A nanobody against an archaeal ATP-cone protein

The target is an ATP-cone domain-containing protein from Archaea, and the chain used here may represent a single domain of it. Its site is a largely helical surface on which tyrosines and aliphatic residues lie among lysines, an arginine and acidic side chains.

Target sequence: MVLIVKRKGHKEKFDEKKAYASCYYAARNCHYSEQKSEKIASAALSKLKSWLKGKNEIDSAELFQFIAKQLKQIDKDAGFMYETHRDIN

Starting binder, a 114-residue nanobody (VHH): QVQLVESGGGLVQAEGSLRLSCLVSGDSFNSLFLGWYRQAPGKQREFVARIFVNGITDYADSVRGRFTISKDNSKKTLYLQMGSLQPEDTAVYYCRLLGDETYWGQGTQVTVSS

Backbone model:
């Protein structure tokens, strides 16, 4: 179980389902097909789960930056969309 | 394992409405997403709609504004409310669940007569 430390010190449980949806929606906002968006989100989630292995806590800013970086490596425009449309999460 | 059973298909006249249901049984209703796909005769299976655990929805452009996806967690049921039906909506409609694996229902036939 991984906890996310918010800016004001509040902690919440990491939810991979929310991370997946955020990545998927970032790709859809690039006007990618449903199939491509699913592929991008799955790849990002896989890297995120691997990065979180063995961690107990992470900062929310650190989590956001890691997801944005992975998305940019997978698909530059989807990563940019995620980074600039943060409130969709 | 997870099992998906669709129901609610049938014959309907153009401009009519129909509600499809998908009962999810087994280990988990909580998944990455649940969705509807369809396959018309001679065509590839295509995306119709999906709903994520956080309630965000997505639709194919051809059904946006006419179809509504929803779920009832207490009944473990996914719905597709289909309105303003047209003959091109004729297809077998499939329920899909993506979790650790992807699961498909057996499908339900929707036929829209002109």
């Amino acid at each position: 179980m991984v906890l996310i430390v918010k800016r004001k010190g509040h902690k919440e449980k990491f939810d991979e389902k929310k991370a997946y949806a955020s990545c998927y929606y970032a790709a859809r906002n690039c006007h990618y097909s449903e199939q491509k968006s699913e592929k991008i989100a799955s790849a990002a989630l896989s890297k995120l789960k691997s990065w979180l292995k063995g961690k107990n806590e992470i900062d929310s800013a650190e989590l956001f930056q890691f997801i944005a970086k992975q998305l940019k490596q997978i698909d530059k425009d989807a990563g940019f969309m995620y980074e600039t449309h943060r409130d969709i999460n | 394992q997870v099992q998906l059973v669709e129901s609610g298909g049938g014959l309907v006249q153009a401009e009519g409405s129909l509600r499809l249901s998908c009962l999810v049984s087994g280990d988990s209703f909580n998944s990455l997403f649940l969705g509807w796909y369809r396959q018309a005769p001679g065509k590839q299976r295509e995306f119709v709609a999906r709903i994520f655990v956080n309630g965000i929805t997505d639709y194919a452009d051809s059904v946006r504004g006419r179809f509504t996806i929803s779920k009832d967690n207490s009944k473990k049921t996914l719905y597709l409310q289909m309105g303003s039906l047209q003959p091109e909506d004729t297809a077998v409609y499939y329920c899909r669940l993506l979790g650790d694996e992807t699961y498909w229902g057996q499908g339900t036939q929707v036929t829209v007569s002109s």

Residues are numbered sequentially along each chain, not by an antibody scheme. All structures and outcomes described here are computational predictions, and none has been tested experimentally.

In the starting model, target Tyr20, Ala21, Tyr24, Tyr25 and Leu45 meet the binder's CDR1 and CDR2 loops. Target Glu34 and Glu38 pair with binder arginines, and target Arg28 with a binder aspartate. Every mutation is made in the binder, and each mutant is compared with the template, meaning the best design so far.

The first mutant combines p.Phe33Lys in CDR1 with p.Asn54Trp in CDR2 and is predicted to destabilize the complex severely. In the template, Phe33 lies against target Tyr20 and Glu38, while Asn54 only grazes target Ala21. The mutant has no reliable binding position. Losing the ring at 33 or adding bulk at 54 could be responsible, but the two effects cannot be separated.

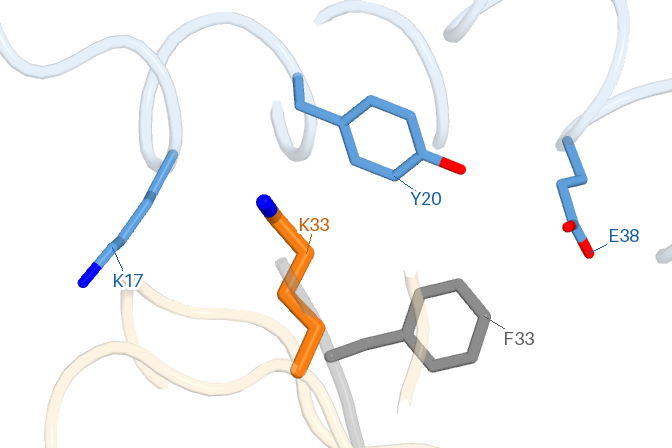
Close-up of p.Phe33Lys on the template's pose, with the old side chain gray, the new one orange, and target Lys17, Tyr20 and Glu38 blue. Each close-up shows one of several predicted models, with close polar atoms joined by dashes; the text goes by what most predictions agree on, which may be fewer bonds.

Together, the CDR2 mutations p.Asp58Ser and p.Tyr59Asn are predicted to diminish binding greatly. Asp58 in the template rests against target Tyr24, hydrogen-bonds to it and forms a salt bridge with target Arg28, which also bonds to the backbone of binder Tyr59. The mutant cannot be placed with confidence. Serine lacks the charge for that salt bridge, although the change at 59 may contribute as well.

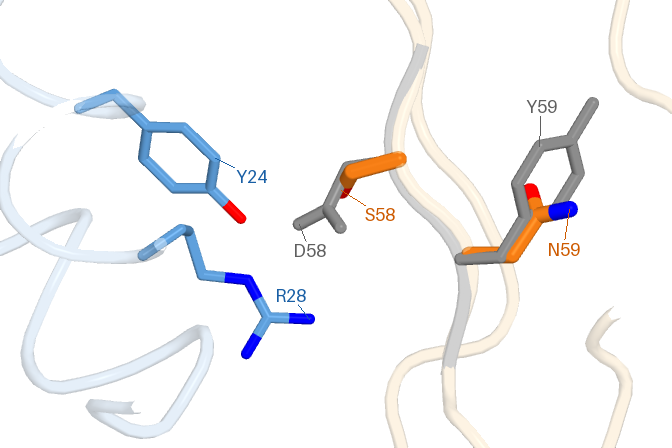
Mutations p.Asp58Ser and p.Tyr59Asn laid onto the template's pose, beside target Tyr24 and Arg28.

In CDR1, p.Leu32Arg is predicted to destabilize the complex strongly. Leucine sits against target Lys17, Tyr20 and Leu45, whereas the arginine mutant yields no trustworthy arrangement. A positive charge is probably ill suited to a largely nonpolar patch bordered by lysine.

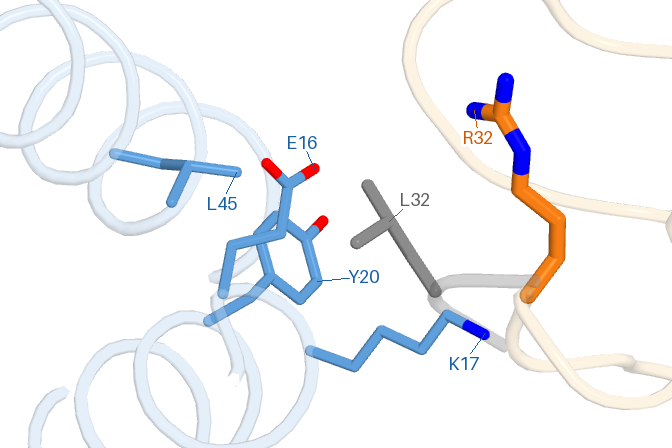
Mutation p.Leu32Arg on the template's pose, with target Glu16, Lys17, Tyr20 and Leu45.

With p.Asp58Trp, binding is predicted to diminish sharply. The aspartate's links to target Tyr24 and Arg28 give way to a model too uncertain for contacts to be assigned. This single change shows that position 58 is sensitive in its own right, plausibly because a bulky, neutral indole cannot stand in for a small carboxylate.

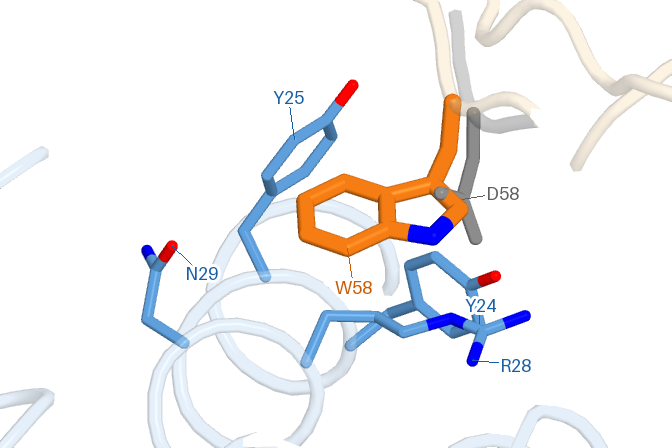
Mutation p.Asp58Trp with target Tyr24, Tyr25, Arg28 and Asn29.

Pairing p.Phe33Tyr with the CDR3 mutation p.Arg96Asp is predicted to destabilize the complex greatly. In the template, Phe33 contacts target Tyr20 and Glu38, and Arg96 forms a salt bridge with that same glutamate. No dependable pose emerges for the mutant. Facing one acid with another is a likely cause, though the added hydroxyl at 33 is not tested alone.

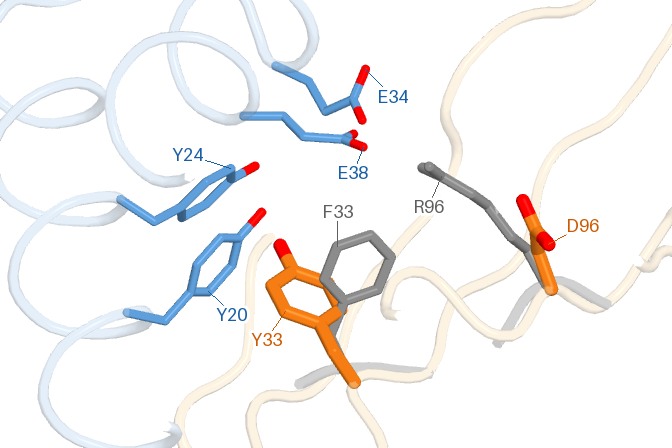
Mutations p.Phe33Tyr and p.Arg96Asp on the template's pose, with target Tyr20, Tyr24, Glu34 and Glu38.

The mutation p.Leu32Phe is predicted to boost binding, and this mutant becomes the template. Phenylalanine keeps the leucine's contacts with target Lys17, Tyr20 and Leu45 and extends to target Glu16. Binder Asn30 also comes to rest on target Lys17. The broader ring appears to cover this patch more fully while keeping it nonpolar.

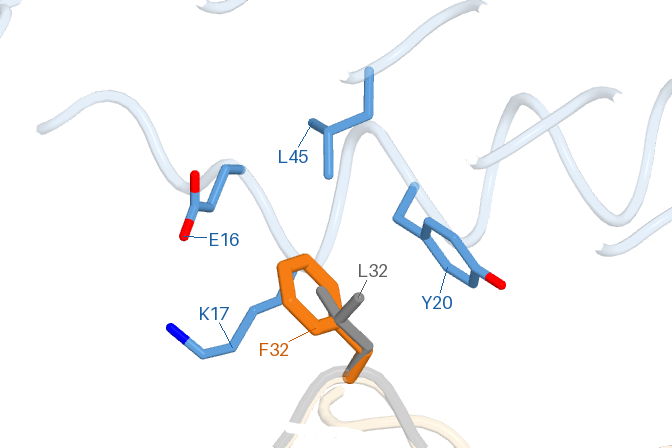
Mutation p.Leu32Phe among target Glu16, Lys17, Tyr20 and Leu45.

In CDR2, p.Arg50Phe is predicted to diminish binding severely. Arg50 in this template lies along target Tyr24 and Glu34 and forms a salt bridge with target Glu38, while the mutant has no convincing placement. A phenyl ring could offer packing, but presumably cannot replace a charged hydrogen-bond donor beside these glutamates.

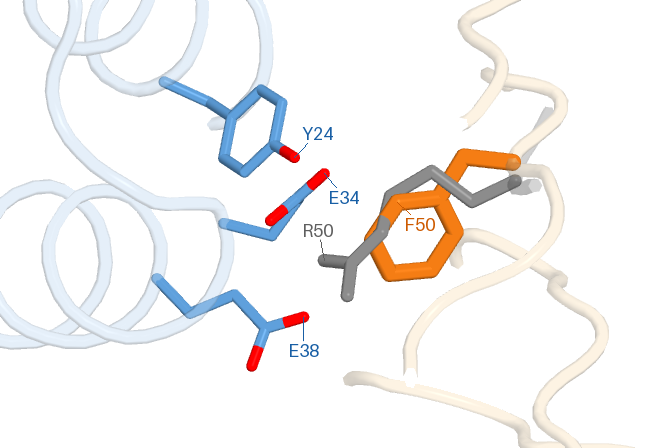
Mutation p.Arg50Phe with target Tyr24, Glu34 and Glu38.

Introducing p.Asn54Pro is predicted to stabilize the complex, so Pro54 joins Phe32 in the template. Asparagine only brushes target Ala21, and proline makes no lasting contact. Elsewhere, binder Val53 gains contact with target Lys18, while binder Asn30 and Phe32 leave target Lys17. Binder Arg50 loses its salt bridge to target Glu38 and approaches the like-charged target Arg28. These mixed changes do not explain the gain, though proline may hold CDR2 in a favorable shape by restricting its backbone.

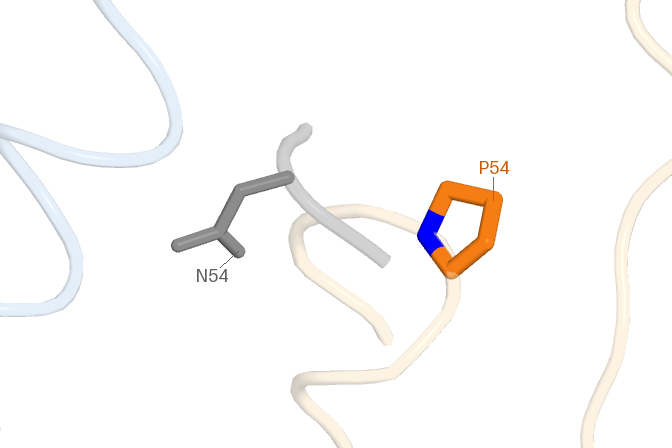
Mutation p.Asn54Pro, with the earlier binder laid onto the new pose and no target residue near enough to draw.

The CDR2 mutation p.Phe52Ile is predicted to destabilize the complex strongly. Phenylalanine spans target Tyr20, Ala21, Tyr24 and Tyr25, and isoleucine keeps all but Tyr25. Binder Phe32 also loses target Tyr20, and binder Arg50 switches its hydrogen bond from target Tyr24 to Tyr20. Although Arg50 regains its salt bridge to target Glu38, this does not compensate. A smaller, branched side chain seems unable to support the packing that a flat ring provides across the tyrosines.

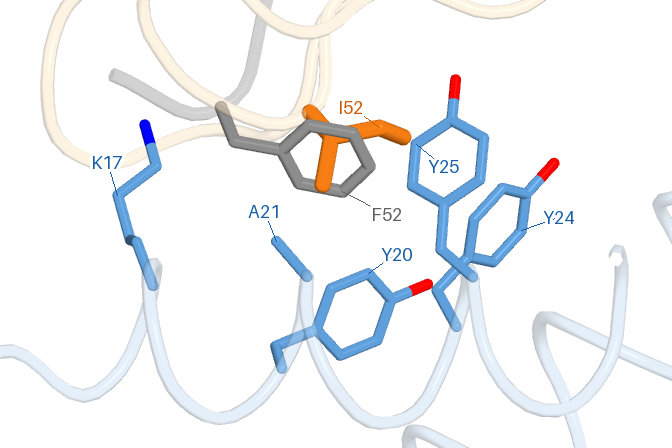
Mutation p.Phe52Ile with target Lys17, Tyr20, Ala21, Tyr24 and Tyr25.

For p.Asp100Val in CDR3, binding is predicted to diminish greatly. Neither residue contacts the target consistently, so direct contacts offer no explanation. The interface rearranges at a distance: binder Arg50 trades its hydrogen bond to target Tyr24 for a salt bridge to target Glu38, binder Val53 leaves target Lys18, and binder Thr57 and Asp58 gain hydrogen bonds. The aspartate may matter through loop conformation or overall charge.

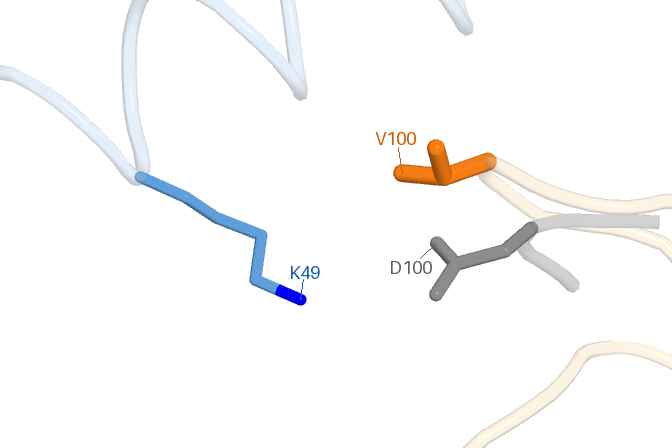
Mutation p.Asp100Val with target Lys49.

The mutant carrying p.Ser31Val in CDR1 is predicted to destabilize the complex, though less drastically. Serine scarcely reaches target Lys17, whereas the valine mutant makes a backbone hydrogen bond to it. Packing is also gained at target Lys17 and Glu34, but binder Phe33 loses target Tyr20 and binder Val53 loses target Lys18. Those losses may outweigh the gains, so a new hydrogen bond need not signal improvement.

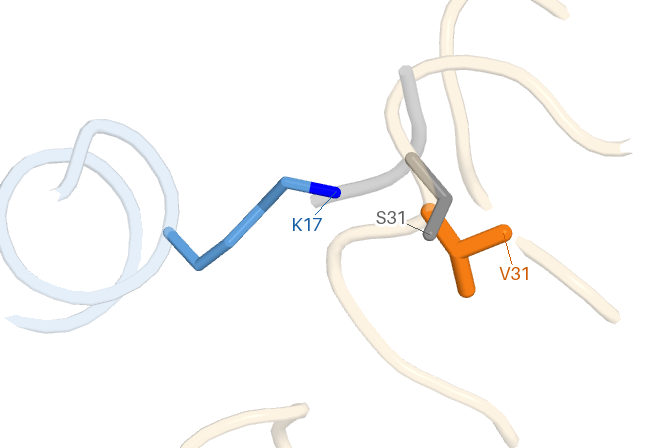
Mutation p.Ser31Val beside target Lys17.

Also in CDR1, p.Phe29Trp is predicted to leave binding essentially unchanged. Neither ring engages the target steadily, which probably explains the tolerance. The template keeps Phe29.

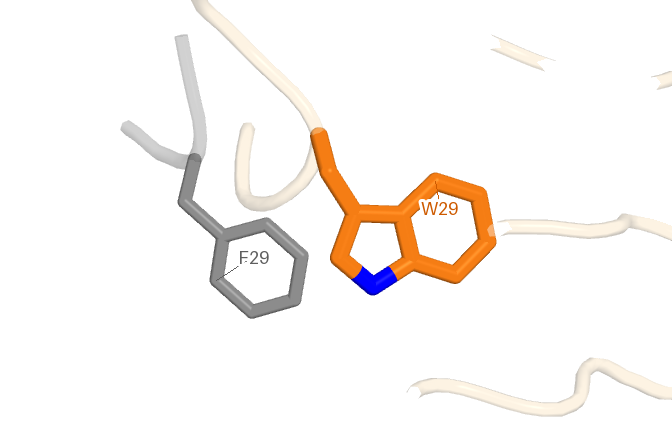
Mutation p.Phe29Trp, with no target residue close enough to draw.

At position 32, p.Phe32Arg is predicted to diminish binding sharply. Arginine retains the ring's contacts with target Tyr20 and Leu45 and adds a salt bridge to target Glu16, but it brings its charge close to target Lys49. Binder Val53 again loses target Lys18. Taken with p.Leu32Arg, this suggests that repulsion and the cost of partly burying a charge exceed the value of the salt bridge.

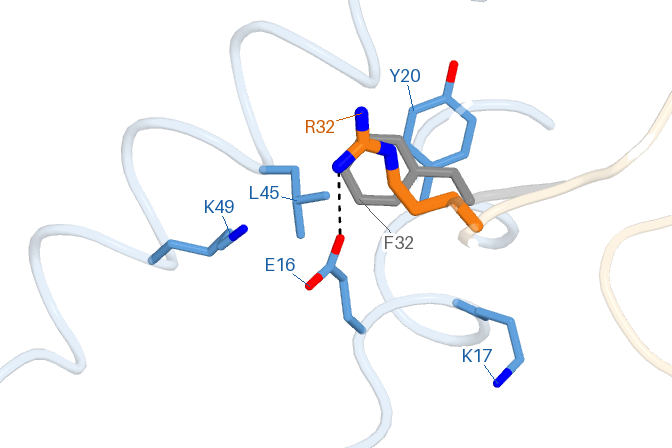
Mutation p.Phe32Arg with target Glu16, Lys17, Tyr20, Leu45 and Lys49.

The addition of a hydroxyl in p.Phe52Tyr is predicted to destabilize the complex severely. The binder adopts a different pose, in which residue 52 leaves target Tyr20, Ala21 and Tyr24 for target Asp15, Lys17 and Lys18. It hydrogen-bonds to target Asp15 and makes a backbone hydrogen bond with target Tyr25. The original seat may have neither room nor a partner for the hydroxyl.

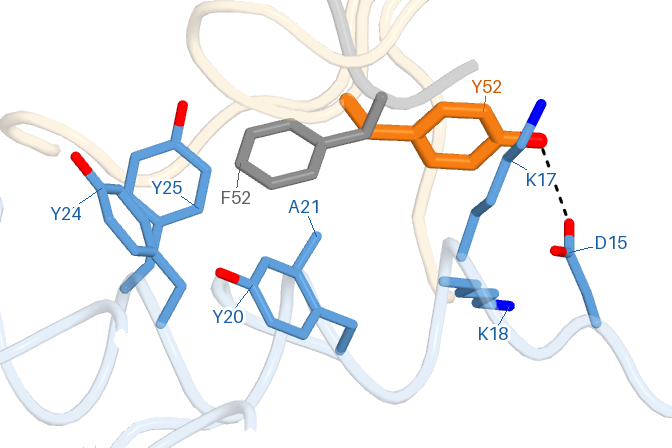
Mutation p.Phe52Tyr with target Asp15, Lys17, Lys18, Tyr20, Ala21, Tyr24 and Tyr25.

With p.Phe32Trp, the predicted stability of the complex stays about the same. Tryptophan preserves the contacts with target Tyr20 and Leu45 and reaches target Glu16, while binder Leu98 loses target Tyr20. The position apparently accepts a larger aromatic ring without profiting from it, and Phe32 remains in the template.

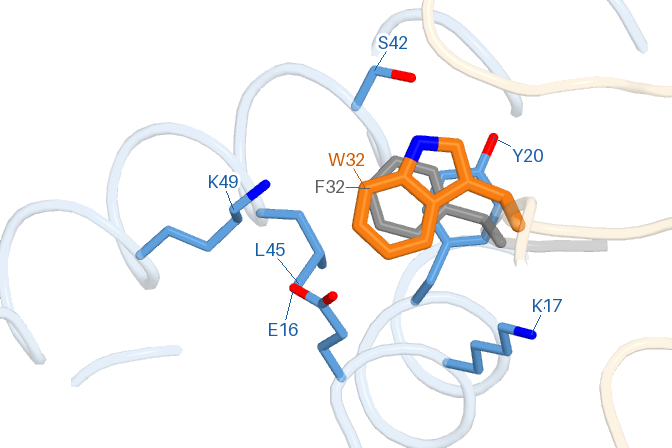
Mutation p.Phe32Trp with target Glu16, Lys17, Tyr20, Ser42, Leu45 and Lys49.

Combining p.Phe33Arg and p.Arg50Ile is predicted to diminish binding greatly. In the template, Phe33 contacts target Tyr20 and Glu38, while Arg50 hydrogen-bonds to target Tyr24 and pairs with target Glu34. Neither replacement holds a stable contact. The binder shifts, its Phe32 and Leu98 part from target Tyr20, and its Val53 from target Lys18. An arginine at 33 evidently does not make up for the one removed at 50, although each mutation's share of the loss is unknown.

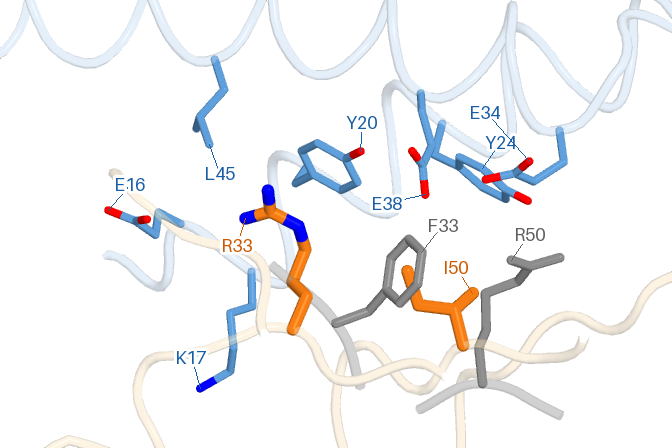
Mutations p.Phe33Arg and p.Arg50Ile with target residues including Tyr20, Tyr24, Glu34 and Glu38.

Jointly, p.Leu34Met in CDR1 and p.Thr57Glu in CDR2 are predicted to boost binding, and both enter the template. Binder residue 34 has no persistent target contact before or after, and residue 57 only skims target Tyr25 in either form. The contacts therefore leave the gain unexplained. Altered internal packing or long-range electrostatics could contribute, but neither mutation can be credited alone.

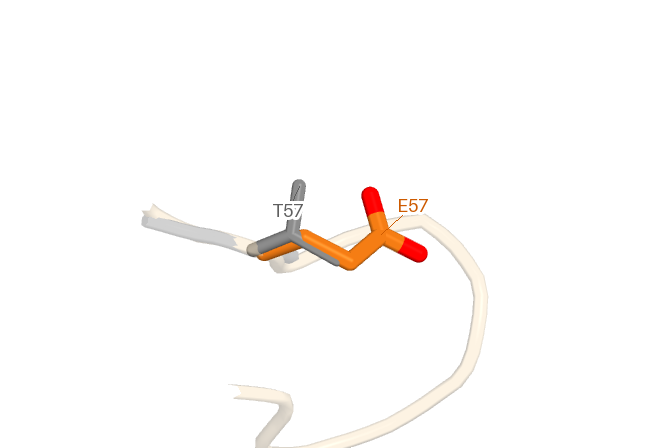
Mutation p.Thr57Glu, with no target residue within drawing distance.

This mutant is the best design overall. It carries p.Leu32Phe, p.Leu34Met, p.Asn54Pro and p.Thr57Glu, which together are predicted to stabilize the complex greatly relative to the start, and its interface is modelled with confidence.

Final sequence: QVQLVESGGGLVQAEGSLRLSCLVSGDSFNSFFMGWYRQAPGKQREFVARIFVPGIEDYADSVRGRFTISKDNSKKTLYLQMGSLQPEDTAVYYCRLLGDETYWGQGTQVTVSS

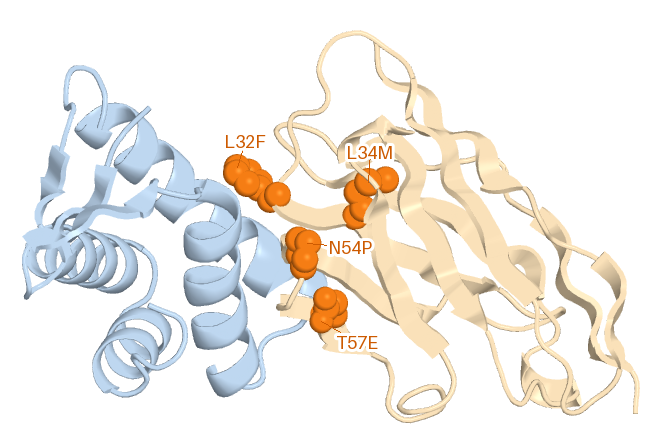
The whole final complex, with the target pale blue, the binder pale orange and the side chains that differ from the start as orange spheres.

For this target, the predictions favor a binder that lays aromatic rings over the tyrosine-rich helical face. Binder position 52 is best served by phenylalanine, which spans target Tyr20, Ala21, Tyr24 and Tyr25. Position 32 suits phenylalanine or tryptophan against target Glu16, Tyr20 and Leu45. Binder Phe33 and Leu98 cover target Tyr20 and Glu38, and binder Val53 meets target Lys17 and Lys18. Around this core, the models favor Arg50 for target Tyr24 and Glu34, Arg96 for target Glu38, and Asp58, which finally rests against target Tyr25. The evidence for positions 33 and 96 comes only from double mutants, and positions 53 and 98 are untested.

Away from the main contacts, the predictions favor Pro54, Met34 together with Glu57, and retention of Asp100. They disfavor arginine at 32, isoleucine or tyrosine at 52, a nonpolar residue at 50, tryptophan at 58 and valine at 31 or 100. An added hydrogen bond or salt bridge is not expected to help when it comes at the cost of the aromatic packing or places a charge in a nonpolar patch.